Engineer: The target, from a Gynuella sunshinyii sulfate permease (MFS superfamily), is: MGNTFNVPCPEMMGINNVDEIKNLLTEAIDSHSDIALQLASVNKIDTTAVQLLIALKQKLESQNNRLILSEPSEQVLKVVKLLGVNTLLGLVD

The starting antibody Fv is: VH: QVQLQQPGTELVNPGASLKMSCKTSGYTFTSYFIHWVKQTPGQGLEWIGAIYPGSGSTSYSQKFKGKATLTTDTSSSTAYMQLSSLTSEDSAVYYCARSYNPGLDYWGQGTSVTVSS VL: QIVLTQSPSSLAVSVGEKVTLSCKSSQSLLIKAIKKSLLAWYQQKSGRSPKLLLHWASKRASGVPDRFTGSGSGTDFTLTISSVKAEDLAVYYCQQSLYNPWTFGGGTKLEIK

The predicted pose of the binder on its target:
Amino acid sequence: MGNTFNVPCPEMMGINNVDEIKNLLTEAIDSHSDIALQLASVNKIDTTAVQLLIALKQKLESQNNRLILSEPSEQVLKVVKLLGVNTLLGLVD
Amino acid sequence: QVQLQQPGTELVNPGASLKMSCKTSGYTFTSYFIHWVKQTPGQGLEWIGAIYPGSGSTSYSQKFKGKATLTTDTSSSTAYMQLSSLTSEDSAVYYCARSYNPGLDYWGQGTSVTVSS
Amino acid sequence: QIVLTQSPSSLAVSVGEKVTLSCKSSQSLLIKAIKKSLLAWYQQKSGRSPKLLLHWASKRASGVPDRFTGSGSGTDFTLTISSVKAEDLAVYYCQQSLYNPWTFGGGTKLEIK
């Protein structure tokens, strides 16, 4: 069992706040833990943010840790399904 | 309305196993962690673990590894906790609760477990 | 694991009084990138399940009266009830969700004189 570091995400996730997102994900990576990202408050997400989540997943896996995306809003589900990465990110159809 | 429904009372014999249910309604079951919490008068609230029904991913408190097993049935929107090798120390109220990180926003009514001596 | 220490363990006050409850964490609960602390407060009345009062240390959950306020960041947190009502008789718990295992404080029992 590893520790799980729990991270609530901001309401907007995209190009306009990419530095905030990168800082959040860096803090998550530096915890050296499994990461649970809470997406309940996310009401806008774009392809830049989705690409960062995929990169996070790959980075965590290289550390033998897991990414868990929890409580996705309907908007997040719509975007990841449209991009065809919902299964890669561990989200249900 | 979000609801988590638990059986009220379970009386069990020492050494047995007990699988208790937490039936959810009013929200998308697979999108939220379900957490399990033990409450005793002397030890307060203790986190047992959590399960994410969307992936089956689990996390357990070290104290409850080997004692508790968390599962779900997505077709019935129900989470389960199995307690094994019951002793009197397992007599407690057990809650299921939905995560709303950072917190638990909806709780079941609790299952009161009594392990007979 | 993160230990939460609540004080006082119990207190009794009259209706209308202001009360302040303390929760101290053995390590910081702050996520620096978003400047928010992952601390929640619960109210539990006798015979009932806990009810979420506050999350993010200071944000009231839906339907919670504004006499309940939370403050603090990092390691030191406070729940304040500005004018206690008889219905506020309960045990109050703090809880951190930054790391698993999630942990609760030992509780503060509030009694009404």

Where do they meet?

Analyst: Numbering each chain sequentially, the light chain covers target strand residues T4 to P8 and helix residues N23, L24 and E27. The heavy chain meets target Q38 and I68 to E71. All structures and outcomes here are computed, not measured. Each mutant is compared with the template, the best design so far.

Engineer: What does heavy P102→Y / light L98→I do?

Analyst: Predicted affinity rises, and this becomes the template. The CDR-H3 proline has no steady contact, whereas tyrosine lies against target N6, V7, P8 and Q38 and hydrogen-bonds to the V7 and A36 backbones. Light I98 still touches target F5. The tyrosine is the likelier cause, though it is not tested alone.

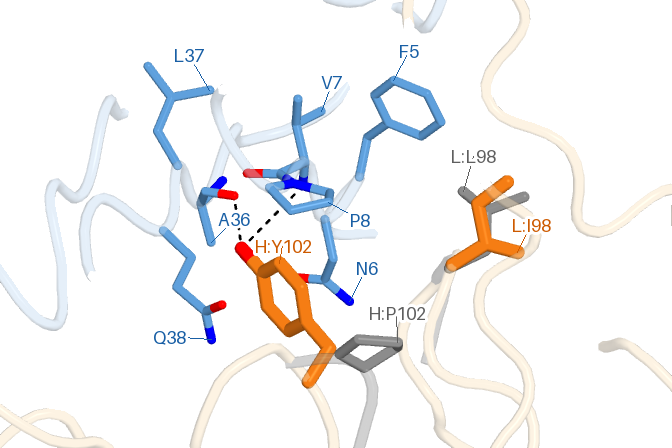
Heavy P102→Y / light L98→I near target F5 to P8 and Q38, with old side chains gray, new ones orange and target residues blue. Each close-up shows one of several predicted models, with close polar atoms joined by dashes; the text goes by what most predictions agree on, which may be fewer bonds.

Engineer: And heavy Y32→L / heavy S99→Y?

Analyst: It is predicted to be very damaging. Heavy Y32 rests against target E71, which heavy S99 only grazes. The mutant has no reliable pose, so the cause is unclear.

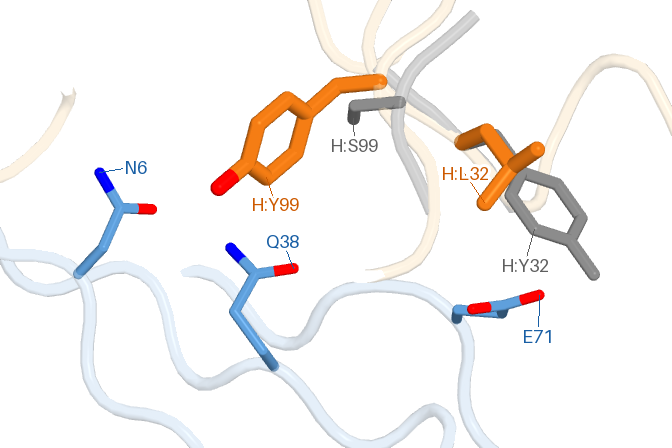
Heavy Y32→L / heavy S99→Y near target N6, Q38 and E71.

Engineer: Heavy Y52→T / light I31→T / light Y99→H?

Analyst: Predicted affinity falls sharply. The original side chains touch target I68 and S70, V7, and F5 respectively. Smaller or more polar ones may cover these poorly, but the mutant cannot be placed confidently.

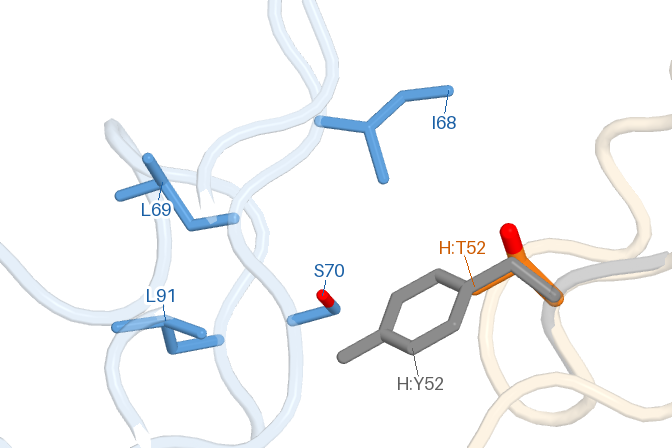
Heavy Y52→T, laid onto the template's pose, near target I68, L69 and S70.

Engineer: What about heavy S59→R / light L30→F?

Analyst: The modelled interaction gets much weaker, with no dependable pose. Heavy S59 skims target G2 and T4, and light L30 skims target E27. There may be no room for larger residues.

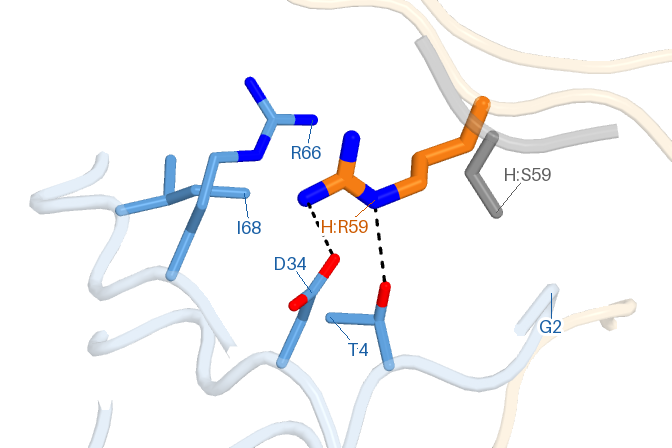
Heavy S59→R near target G2, T4 and R66.

Engineer: Heavy Y102→W / light Y99→N?

Analyst: Predicted affinity drops steeply, and the pose is uncertain. Tryptophan lacks the hydroxyl that can bond to the target backbone, and asparagine offers target F5 little nonpolar surface. Either could matter.

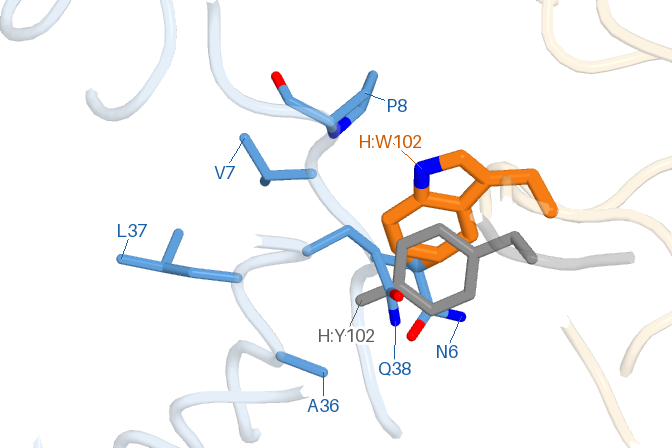
Heavy Y102→W near target V7, P8, A36 and Q38.

Engineer: Light I34→V / light Y99→L?

Analyst: This is predicted to be advantageous, and both replacements carry forward. Light 34 shifts from target P8 and L24 to P10, while light L99 stays against target F5. Light I31 also gains target F5, and light K36 gains target P8, suggesting that CDR-L1 settles better.

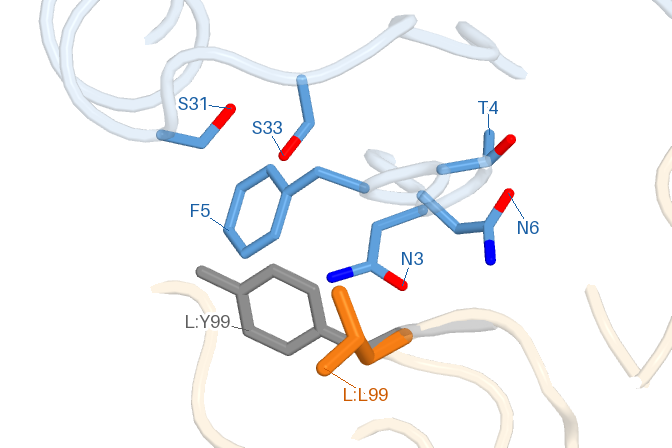
Light Y99→L near target N3 to N6.

Engineer: How does heavy S31→T / heavy Y52→R fare?

Analyst: The modelled interaction gets weaker. Heavy T31 touches target E71 but loses the backbone hydrogen bond. Arginine keeps the bond to target L69 without the ring's contact with I68 and S70. Bonds to target R66 also disappear, and new ones to E71 and S41 apparently do not compensate.

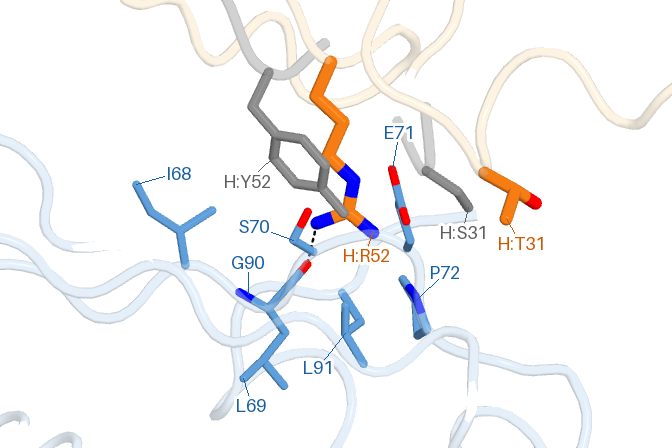
Heavy S31→T / heavy Y52→R near target I68 to P72.

Engineer: Heavy S57→D / heavy N101→K / light L99→F?

Analyst: Predicted affinity rises, making this the template. At heavy 57, a hydrogen bond to target R66 becomes a salt bridge. Heavy 101 trades its hydrogen bond to target Q38 for packing against Q38 and A40, and light F99 stays on target F5. Charge pairing plausibly helps, but the contributions cannot be separated.

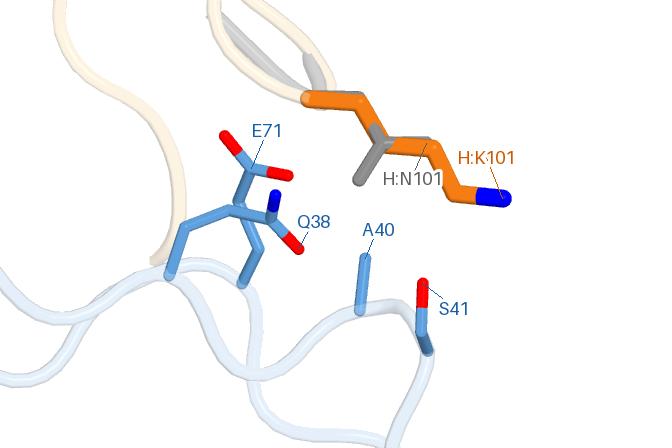
Heavy N101→K near target Q38, A40 and E71.

Engineer: Heavy Y52→R / heavy Y100→R?

Analyst: The pair is predicted to be severely damaging. It swaps rings lying against target I68, S70 and A40 for flexible, charged side chains. Without a trustworthy pose, lost packing is only a guess.

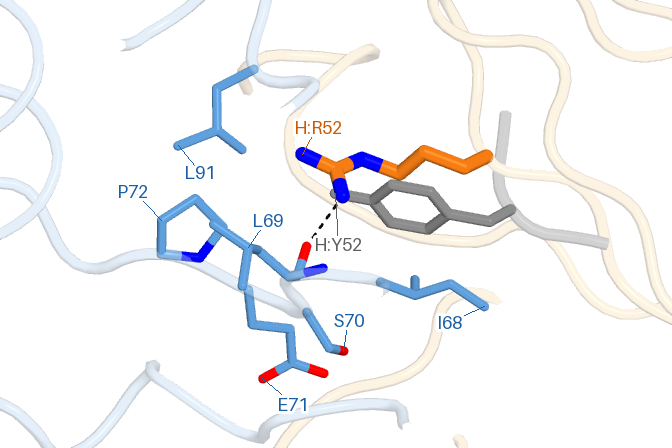
Heavy Y52→R near target I68 to P72.

Engineer: And light A33→P / light I98→L?

Analyst: Predicted affinity falls. Light 98 keeps its contacts, and proline still touches target N23 and L24, but light 32 and 33 both lose backbone hydrogen bonds to target E27. Proline has no amide hydrogen to donate, which probably contributes.

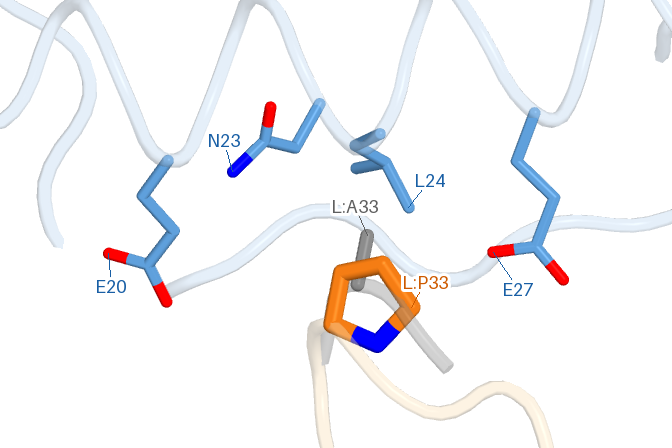
Light A33→P near target N23, L24 and E27.

Engineer: Light A33→V / light F99→H?

Analyst: The modelled interaction gets far weaker. Valine reaches target E20 but gives up the E27 bond, and other CDR-L1 contacts with target N6 and P8 disappear. Histidine still meets target F5, though its polar ring may suit it less.

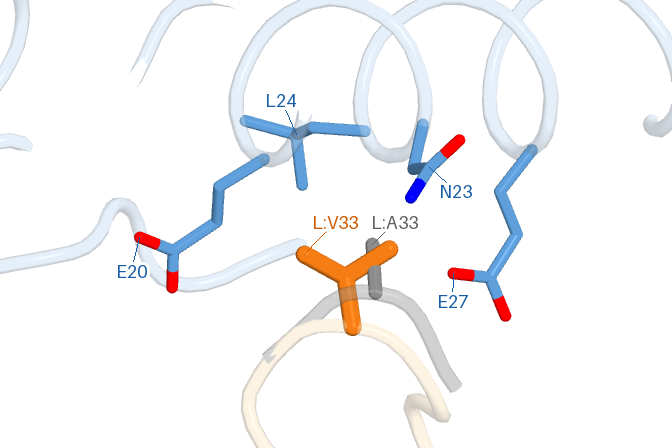
Light A33→V near target E20, N23, L24 and E27.

Engineer: What of light W56→S / light F99→R?

Analyst: It is predicted to be damaging. Serine loses the tryptophan's contact with target P8, while arginine keeps target F5 and adds a hydrogen bond to S33. Uncovering P8 may be the cost, although CDR-H3 also loses contacts with target Q38 and A36.

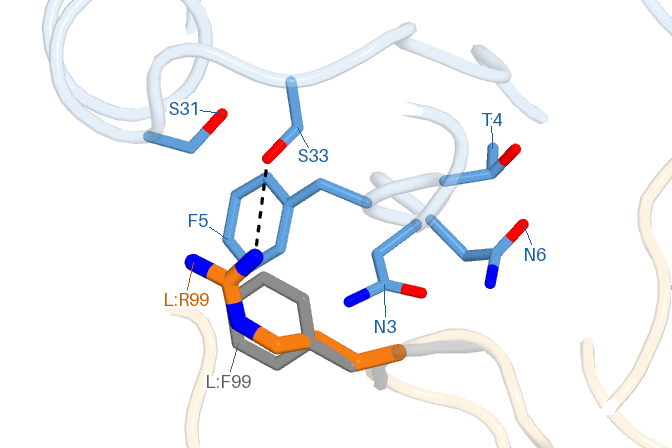
Light F99→R near target F5 and S33.

Engineer: Heavy T28→Y / heavy S31→Y?

Analyst: The modelled interaction gets stronger, and the template takes both. Heavy Y31 keeps the backbone bond to target E71 and spreads across P72, L77, L91, V92 and D93, a mostly nonpolar patch. Heavy T30 gains a bond to the target V92 backbone. Heavy 28 goes from grazing target D93 to no steady contact, so heavy Y31 probably matters more.

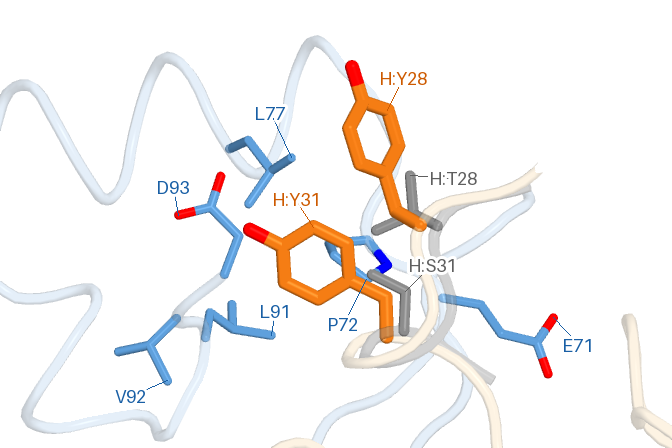
Heavy T28→Y / heavy S31→Y near target E71, P72, L77 and L91 to D93.

Engineer: Heavy F33→Y / heavy Y52→N?

Analyst: Predicted affinity falls a long way. Heavy 33 keeps target I68 and S70 but loses A36. Asparagine hardly reaches the target strand and loses the L69 bond, so it may be too short. Light N100 also drops a bond to target T4.

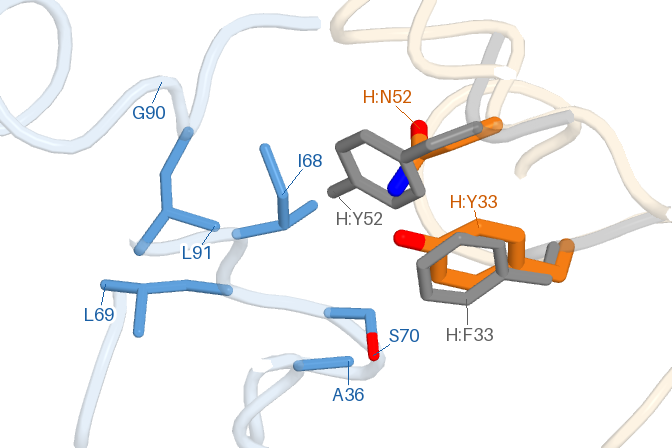
Heavy F33→Y / heavy Y52→N near target A36 and I68 to S70.

Engineer: Heavy K101→I / light S97→D?

Analyst: This mutant is predicted to be highly damaging. Isoleucine preserves the lysine's contacts, but light 97 loses its backbone bond to target N6, and heavy Y102 loses its bonds to target V7 and A36. Either replacement might be unsettling that tyrosine.

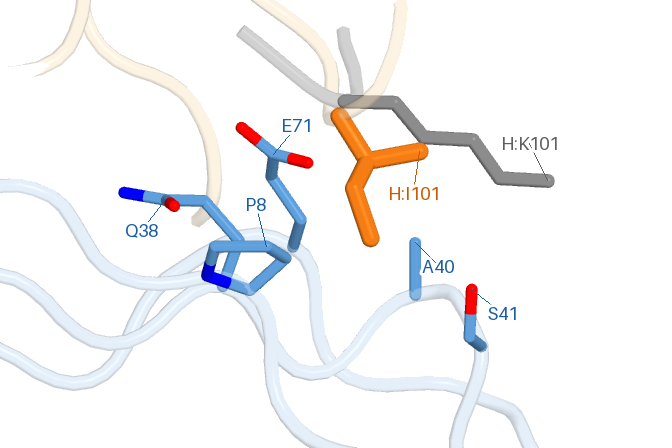
Heavy K101→I near target Q38, A40 and E71.

Engineer: Heavy Y52→R / light L38→K?

Analyst: The modelled interaction weakens greatly. Arginine bonds to the target L69 and G90 backbones but leaves I68 and S70. Lysine bonds to target Q38 but leaves P8. The added polar contacts seem a poor exchange for packing.

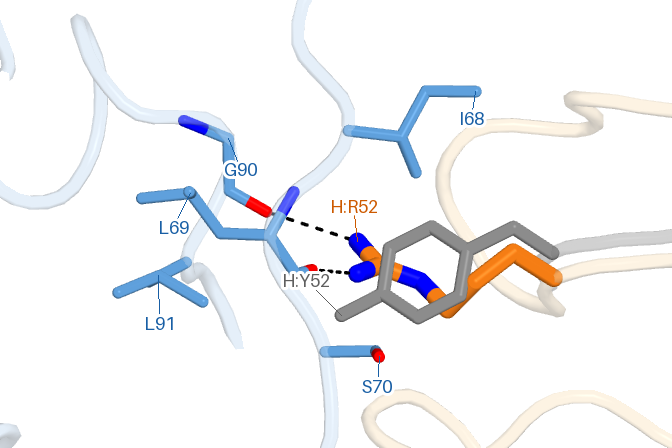
Heavy Y52→R near target I68 to S70 and G90.

Engineer: Heavy Y52→W / heavy D57→G?

Analyst: Predicted affinity falls sharply. Tryptophan covers target I68 to S70 without the L69 hydrogen bond, and glycine forfeits the salt bridge to target R66 and the contact with I68. Both replacements could contribute.

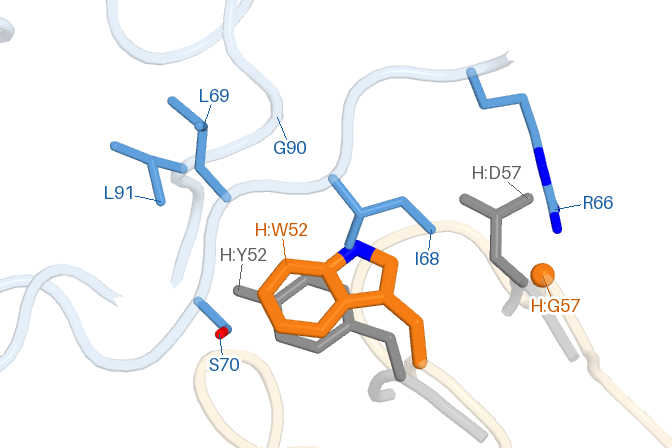
Heavy Y52→W / heavy D57→G near target R66 and I68 to S70.

Engineer: Which design comes out best?

Analyst: The one carrying heavy T28→Y / S31→Y / S57→D / N101→K / P102→Y and light I34→V / L98→I / Y99→F. Its modelled interaction is far stronger than the starting design's, and its interface is confidently predicted.

Its sequence is: VH: QVQLQQPGTELVNPGASLKMSCKTSGYYFTYYFIHWVKQTPGQGLEWIGAIYPGSGDTSYSQKFKGKATLTTDTSSSTAYMQLSSLTSEDSAVYYCARSYKYGLDYWGQGTSVTVSS VL: QIVLTQSPSSLAVSVGEKVTLSCKSSQSLLIKAVKKSLLAWYQQKSGRSPKLLLHWASKRASGVPDRFTGSGSGTDFTLTISSVKAEDLAVYYCQQSIFNPWTFGGGTKLEIK

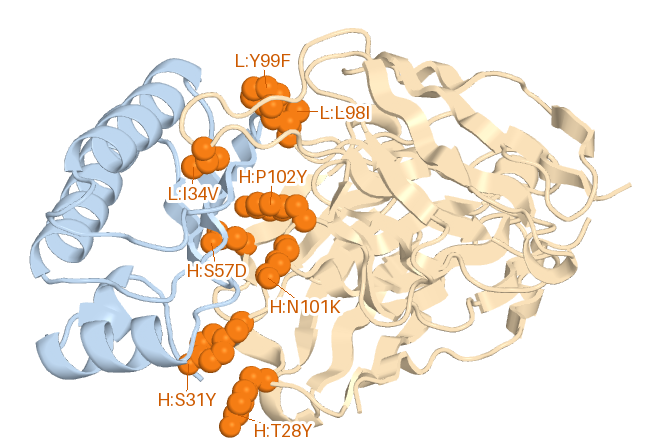
The final complex, with the target pale blue, the binder pale orange and side chains that differ from the start as orange spheres.

Engineer: So what does this target want from a binder?

Analyst: The predictions favor side chains that pack closely while hydrogen-bonding to the target backbone, although grouped replacements make each assignment an inference. Tyrosine suits heavy 102, against target N6 to P8 and Q38, and heavy 52, against target I68 to S70. Another at heavy 31 covers the patch around target L77 and L91, and aspartate at heavy 57 pairs with target R66.

On the light chain, they favor a nonpolar residue at 99 beside target F5, and L38 and W56 around target P8. A small alanine at light 33 preserves the backbone bond to target E27, while light 97, 98 and 100 hydrogen-bond to target T4 and N6.

They disfavor proline or valine at light 33, and generally disfavor exchanging nonpolar packing for charged or short polar side chains. Every mutant that replaces heavy Y52 has lower predicted affinity, even the one with tryptophan.